Biochemist: How does an antibody grip a surface with so few large hydrophobic side chains? This site on mannose-6-phosphate isomerase, a cupin from Thiohalomonas denitrificans, is mostly glycines, small polar residues and acids.

The target: MRTYTIMPENGFHVLGKSDRSEAATMVLEAGETTGGADNRHSGSDQWLYVLQGSGEATVGDASVGLTPGMLLLIEAGETHQVSASPDGPLQTLNFYAPPAY

The starting antibody Fv: VH: EVQLQESGPSLVKPSQTLSLTCSVTGDSISSQSWSWIRKFPGNKLEYMGYIGVLGWTIYHPSLKSRISITRDTSKNQYYLQLNSVTTEDTATYYCARNQLYYWGQGTSVTVSS VL: DIVLTQSPATLSVTPGDSVSLSCRASQSISSSLHWYQQKSHESPRLLIKYASELASGIPSRFSGSGSGTDFTLSINSVETEDFGMYFCQQDYGSYRTFGGGTKLEIK

Predicted complex (target, then binder):
Amino acid sequence: MRTYTIMPENGFHVLGKSDRSEAATMVLEAGETTGGADNRHSGSDQWLYVLQGSGEATVGDASVGLTPGMLLLIEAGETHQVSASPDGPLQTLNFYAPPAY
Amino acid sequence: EVQLQESGPSLVKPSQTLSLTCSVTGDSISSQSWSWIRKFPGNKLEYMGYIGVLGWTIYHPSLKSRISITRDTSKNQYYLQLNSVTTEDTATYYCARNQLYYWGQGTSVTVSS
Amino acid sequence: DIVLTQSPATLSVTPGDSVSLSCRASQSISSSLHWYQQKSHESPRLLIKYASELASGIPSRFSGSGSGTDFTLSINSVETEDFGMYFCQQDYGSYRTFGGGTKLEIK
């Protein structure tokens, strides 16, 4: 059994993983966007949970607004890009099944 | 099927405000993000900016002081305002859904005295 | 700003020729590079997404390759409907830019 305290820091930080899953936090500064629209995990689903702040995710050709408590599934092979609103940072908790990192 | 149609004046005088409307069918504008792009004489394309699902805007830095993108969800429309236009703003203006898969047909705008 | 430089500016060919169009980015953009065709009096049409993925409904004679800074659009056996402008576009980071375009014209 392993426990983790969620202490979101700027950037992407893996919290831990097993053979079947991986957990990470991601914090984007106000107005910051993940590096490329070509982000995808060909072999892993990604569950993205919004801890705090607001933003927008683009998955393929569609967009969705991100607000606290929202849980987004990005399926294996789907491209995505995540942006924090200009008003403040976006803090997320992410799970990959299987591990991506 | 998502369709976008630009409308507005074809001629605007220098120093005035250019105002364009994009009418959207086949999608709810509140559920997506929407862009404006322009093509100058000489076939140069410029991404002007977008309005996001939650209503905030991102603008190209060169336009930030003069551009405004807004929307009216009850009309399923979004808008471009470009203040203090000059002849350099003469272009064909396109509306598009974000990721630029769906484009309007474009509207020609000439800025001339 | 991420600058995209397309070459050549104009490419004159005969139907049936195979051609390659170049797009170079001023910094690495991974595979966040998309290709559009624009024919006279039409809106841009997406051809290739993410450097190499053929967009829905696009003929297989179109293909894309590259990552990082150097990207290529290839047309195998050009058809008469292929003449027009071709643009690359990147969406790495917060805002998008377009290349200057390549005009594909009949010889």

Structural biologist: It has exposed backbone and charge to work with. The structures here are models, so every effect on binding is a prediction. Numbering runs sequentially along each chain, and residues not marked heavy or light are the target's.

Biochemist: The first step combines heavy S33→A, heavy L54→I and light E53→D. The serine hydrogen-bonds to E56 and S63, the leucine lies against G65 and T67, and the glutamate pairs with R40. Is this expected to enhance or reduce affinity?

Structural biologist: To reduce it greatly. No reliable binding mode emerges. Removing a hydroxyl, reshaping the leucine or shortening the acid could each contribute.

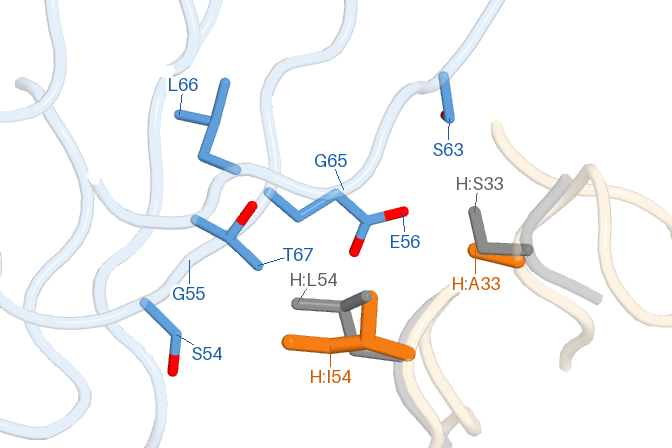
Heavy L54→I and S33→A near target E56, S63, G65 and T67, with old side chains gray, new ones orange and target residues blue. These views use one predicted model apiece and draw its polar contacts as dashes; some don't hold up in repeat predictions, and the text doesn't count them.

Biochemist: Heavy Q32 in CDR-H1 touches A62 and hydrogen-bonds to the S63 backbone. Heavy Q32→Y: gain, loss or wash?

Structural biologist: A large predicted loss, with no convincing placement on the target. A rigid ring may not fit where the flexible amide reaches the strand.

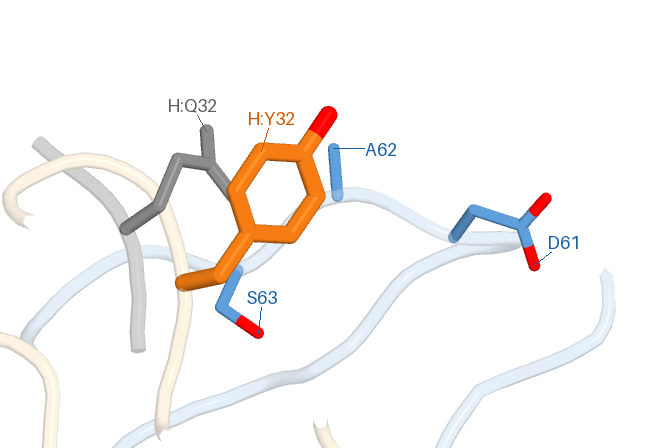
Heavy Q32→Y beside target D61, A62 and S63.

Biochemist: Heavy G52 in CDR-H2 only grazes E56. Does heavy G52→A gain or lose affinity against the best design so far?

Structural biologist: It gains predicted affinity and is carried forward. Alanine still only grazes E56, while light S30 trades its D38 hydrogen bond for one to the G36 backbone. Local contacts don't explain the gain; perhaps the methyl steadies the loop.

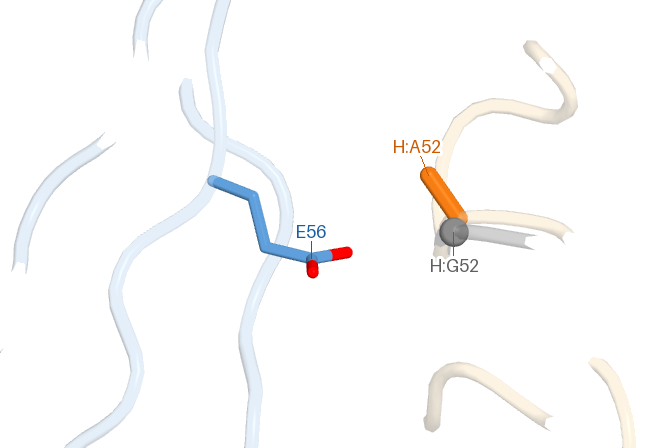
Heavy G52→A near target E56.

Biochemist: How should heavy L54→D rank, replacing the leucine against G65 and T67?

Structural biologist: Far below the best design so far, with no trustworthy complex predicted. A carboxylate there would probably shed water without finding a compensating charge.

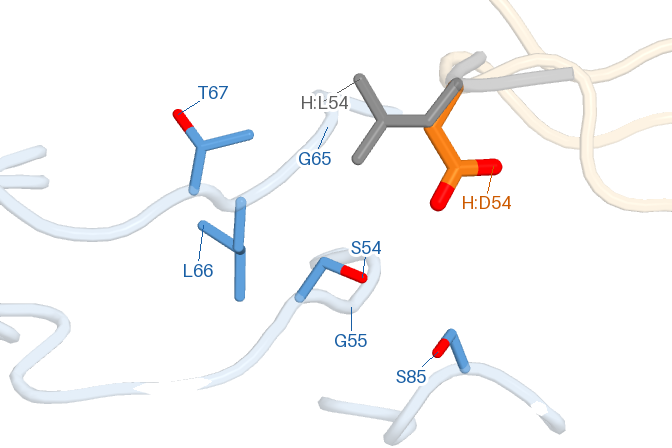
Heavy L54→D, laid onto the earlier design's pose, near target G65 and T67.

Biochemist: Next are heavy T57→S and I58→L. The threonine has no lasting contact, and the isoleucine just brushes P86. Does the variant lose affinity?

Structural biologist: No, it is predicted to gain, and both edits stay. The antibody shifts: heavy L58 settles against G31 and P86, heavy S57 skims P86, and light S30 and S31 regain hydrogen bonds to D38. Leucine's branching farther from the backbone may improve the fit, though the edits aren't separated.

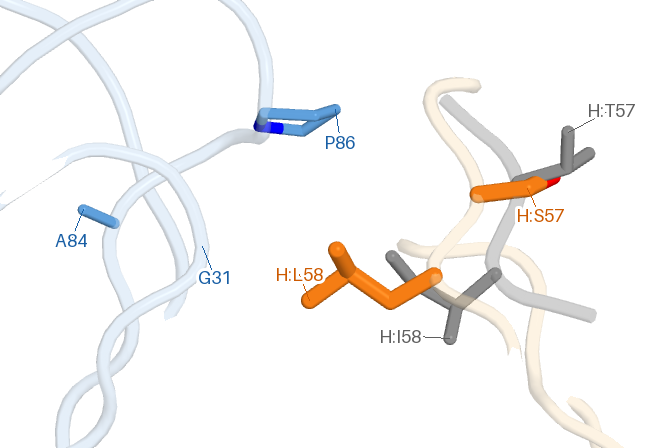
Heavy I58→L and T57→S near target G31, A84 and P86.

Biochemist: Do heavy Q32→T and light S94→R make a weaker binder? The glutamine bonds to the S63 backbone, and the CDR-L3 serine to the G31 and T33 backbone.

Structural biologist: Yes, weaker in the model. Threonine still bonds to S63, but arginine merely rests on G31, and heavy L58 loses that glycine. The missing serine bonds are a plausible cause, though either edit could contribute.

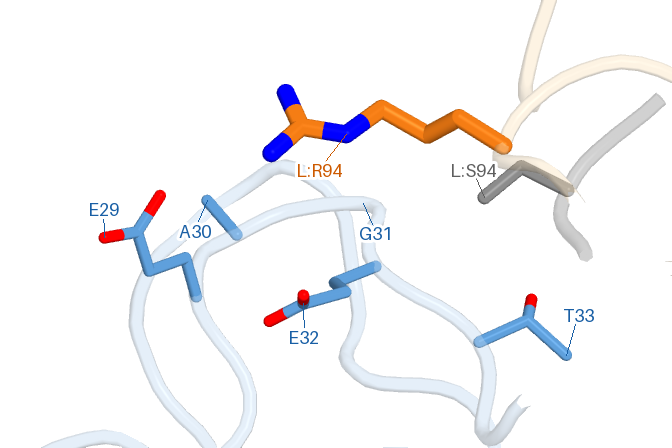
Light S94→R near target G31, E32 and T33.

Biochemist: Heavy A52→V comes with light Y92→R. The alanine scarcely meets E56, and the tyrosine covers G35 and G36. Enhancing or reducing?

Structural biologist: Expected to be strongly reducing, with no dependable docking. Valine may crowd its loop, or arginine may be a poor substitute for a flat ring over glycines.

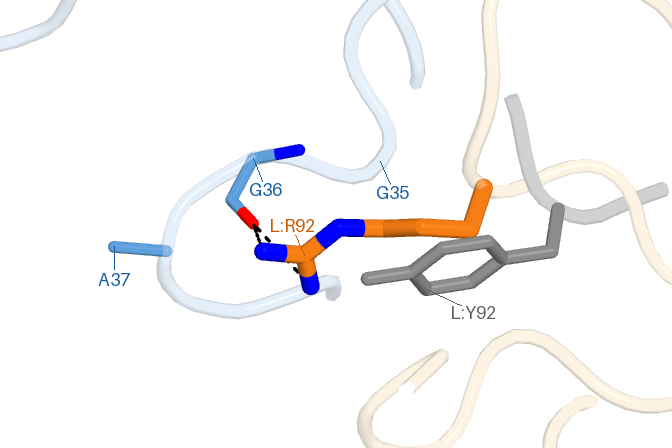
Light Y92→R beside target G35, G36 and A37.

Biochemist: Now heavy L54→Y, heavy W56→T and light E53→T. The leucine contacts G65 and T67, the tryptophan spans G55, E56, S85 and P86, and the glutamate pairs with R40. Gain, loss or wash?

Structural biologist: A large predicted loss; the complex is too uncertain to read. Threonines can replace neither the broad ring nor the charge, and tyrosine adds bulk, so there are several suspects.

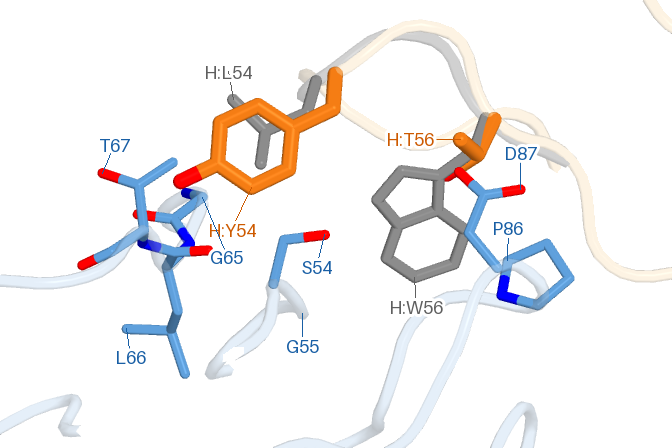
Heavy L54→Y and W56→T, laid onto the earlier design's pose, near target G55, G65, T67 and P86.

Biochemist: What happens to affinity with heavy A52→K, V53→N and W56→Y? The alanine sits at the edge of E56, the valine touches S63 and bonds to E56 through its backbone, and the tryptophan covers G55, E56, S85 and P86.

Structural biologist: Predicted affinity falls sharply, and no credible arrangement appears. Changing size and polarity together may distort CDR-H2, but no single edit can be blamed.

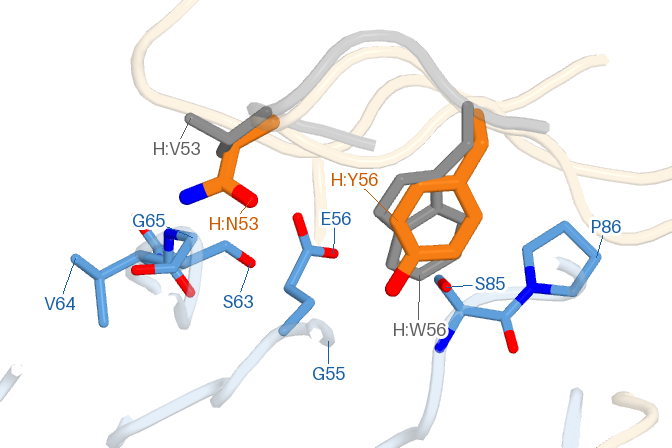
Heavy W56→Y and V53→N, laid onto the earlier design's pose, near target E56, S63 and P86.

Biochemist: Where do heavy V53→I, heavy R97→K and light G93→S together rank? The valine meets E56 and S63, the arginine forms a salt bridge with D61, and the glycine's backbone bonds to G35 and Q81.

Structural biologist: Below the best design so far, by prediction. Isoleucine adds packing on E56 and V64, but lysine lets go of D61, which light K49 picks up, and serine loses both backbone bonds. Those losses may outweigh the extra packing.

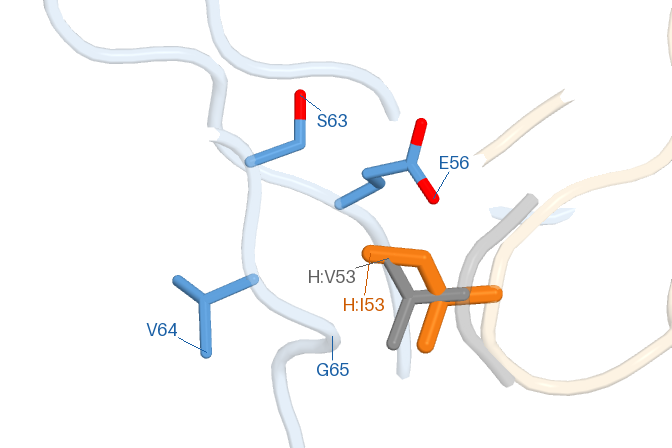
Heavy V53→I beside target E56, S63, V64 and G65.

Biochemist: Light D91 leans on A37, and its backbone bonds to Q81. Does light D91→E lose affinity?

Structural biologist: No, predicted affinity is about the same, and the edit isn't kept. Glutamate still touches A37 and now bonds to it backbone to backbone, while light residues 91 and 93 lose their Q81 bonds. With main-chain atoms doing the bonding, side-chain length probably matters little.

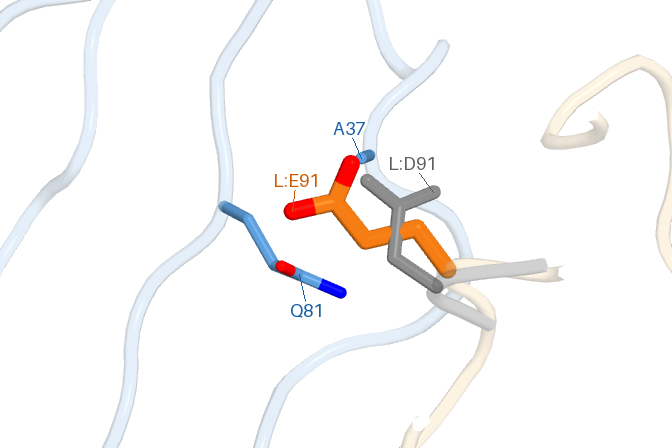
Light D91→E near target A37 and Q81.

Biochemist: Take heavy Q32→T, heavy Q99→R and light S31→L. Heavy Q32 bonds to the S63 backbone, heavy Q99 in CDR-H3 touches T58 and D61, and the serine contacts D38, with a backbone hydrogen bond. A weaker binder?

Structural biologist: Stronger, in fact, by prediction, and all three are carried forward. Arginine forms a salt bridge with D61 and bonds to the G60 backbone. Leucine preserves the D38 contacts, threonine hardly reaches S63, and heavy S33 loses its bonds to E56 and S63. The new charge pair is an attractive explanation, but it isn't isolated.

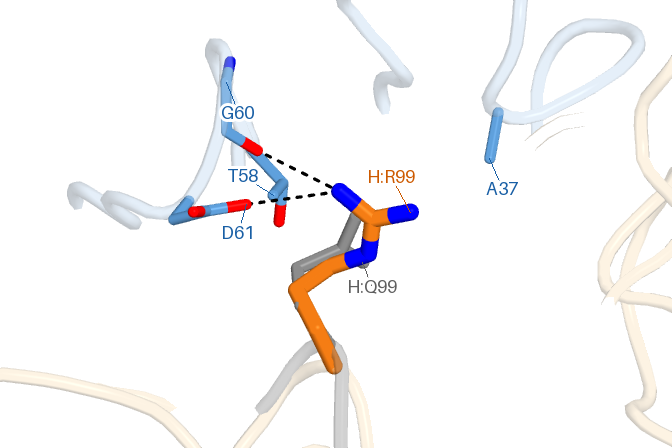
Heavy Q99→R near target T58, G60 and D61.

Biochemist: Is light S94→R alone enhancing or reducing, given the serine's bonds to the G31 and T33 backbone?

Structural biologist: Expected to be reducing. Arginine keeps a bond to G31 but not T33, and heavy L58 comes off G31 and P86. Its bulk seems to disturb the neighboring packing, much as in the earlier pairing.

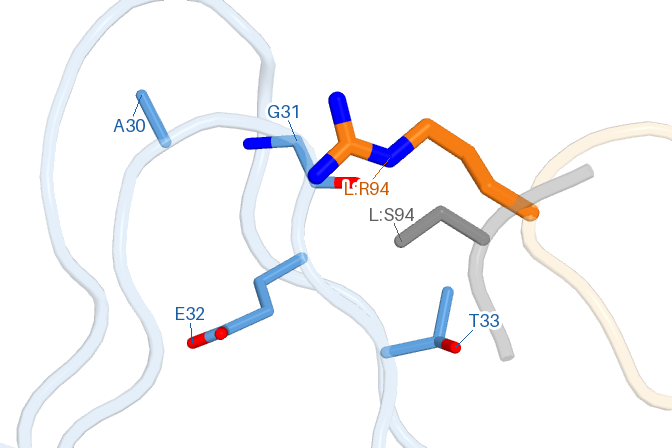
Light S94→R near target A30, G31 and T33.

Biochemist: Light S32 in CDR-L1 touches G36 and hydrogen-bonds to the A37 backbone and to both backbone and side chain of D38. Light S32→L: gain, loss or wash?

Structural biologist: A predicted loss. Leucine touches only N39, and light S30 and L31 also release D38. A small hydroxyl apparently anchors this network in a way that a hydrocarbon cannot.

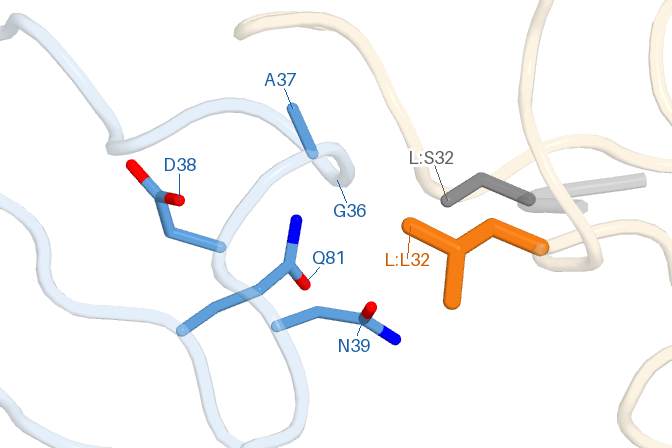
Light S32→L near target G36, A37, D38 and N39.

Biochemist: Heavy R99 holds D61 and the G60 backbone. Does heavy R99→E gain or lose affinity?

Structural biologist: It loses affinity in the model. Glutamate retains only a glancing contact with D61, and both bonds disappear. Like charges presumably repel, which supports having a cation here.

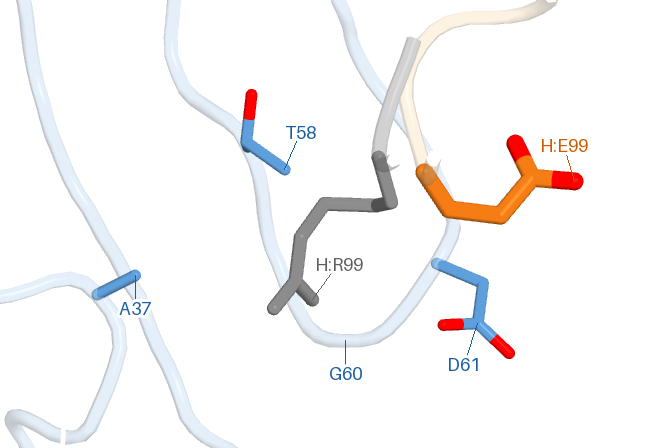
Heavy R99→E near target G60 and D61.

Biochemist: How does heavy W56→Y with light Y92→H rank? The tryptophan lies across G55, E56, S85 and P86, and the tyrosine across G35 and G36.

Structural biologist: It is predicted to rank below the best design so far. Both new rings keep most of the packing and add hydrogen bonds, to the E56 and G36 backbone respectively, but heavy L58 loses G31 and light S32 loses G36. Ring area may matter more than extra bonds, though neither edit is tested alone.

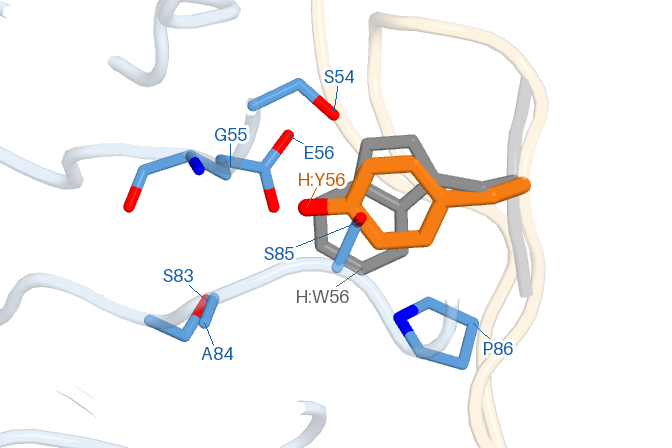
Heavy W56→Y near target G55, E56, S85 and P86.

Biochemist: Heavy L58 rests on G31 and P86. Does heavy L58→V lose affinity?

Structural biologist: Yes, predicted affinity drops. Valine makes no persistent contact, and light G93 and S94 lose their bonds to G35 and G31. Like the original isoleucine, it branches next to the backbone and seems unable to bridge this gap.

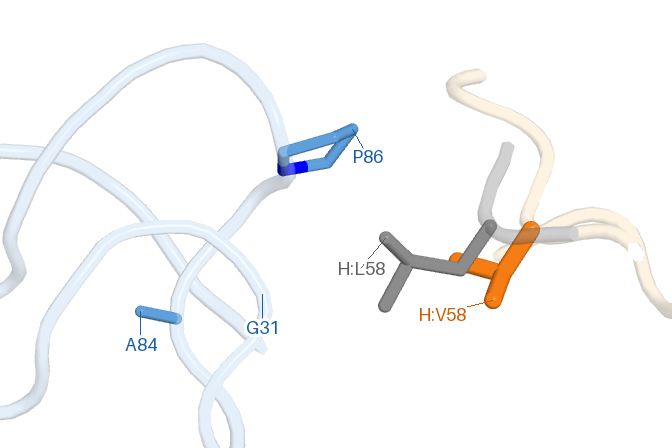
Heavy L58→V near target G31, A84 and P86.

Biochemist: Which design is best overall?

Structural biologist: The one carrying heavy Q32→T, G52→A, T57→S, I58→L and Q99→R, plus light S31→L. It is predicted to bind far better than the start, with a confidently modelled interface.

Its sequence: VH: EVQLQESGPSLVKPSQTLSLTCSVTGDSISSTSWSWIRKFPGNKLEYMGYIAVLGWSLYHPSLKSRISITRDTSKNQYYLQLNSVTTEDTATYYCARNRLYYWGQGTSVTVSS VL: DIVLTQSPATLSVTPGDSVSLSCRASQSISLSLHWYQQKSHESPRLLIKYASELASGIPSRFSGSGSGTDFTLSINSVETEDFGMYFCQQDYGSYRTFGGGTKLEIK

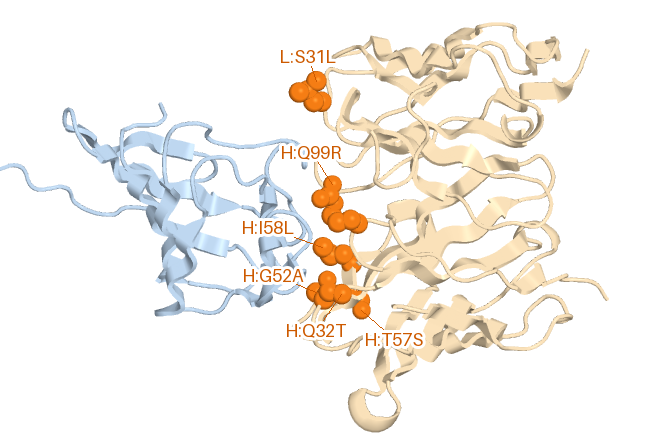
The whole final complex, with the target pale blue, the binder pale orange and side chains that differ from the start as orange spheres.

Biochemist: So what does this target want from a binder?

Structural biologist: The predictions favor nonpolar packing from CDR-H2: alanine at heavy 52, leucine at heavy 54 against G65, and leucine at heavy 58 reaching G31 and P86. They favor arginine at heavy 99 facing D61, and small hydroxyls at light 32 and 94 bonding to the loop from G31 to D38.

Heavy V53 and W56 and light E53, Y92 and G93 also look worth keeping, for packing, the R40 salt bridge and backbone bonds, but they change only alongside other edits. Light 91 accepts either acid.

The models disfavor acids at heavy 54 or 99, tyrosine at heavy 32, valine at heavy 58, and bulky replacements for the serines at light 32 and 94.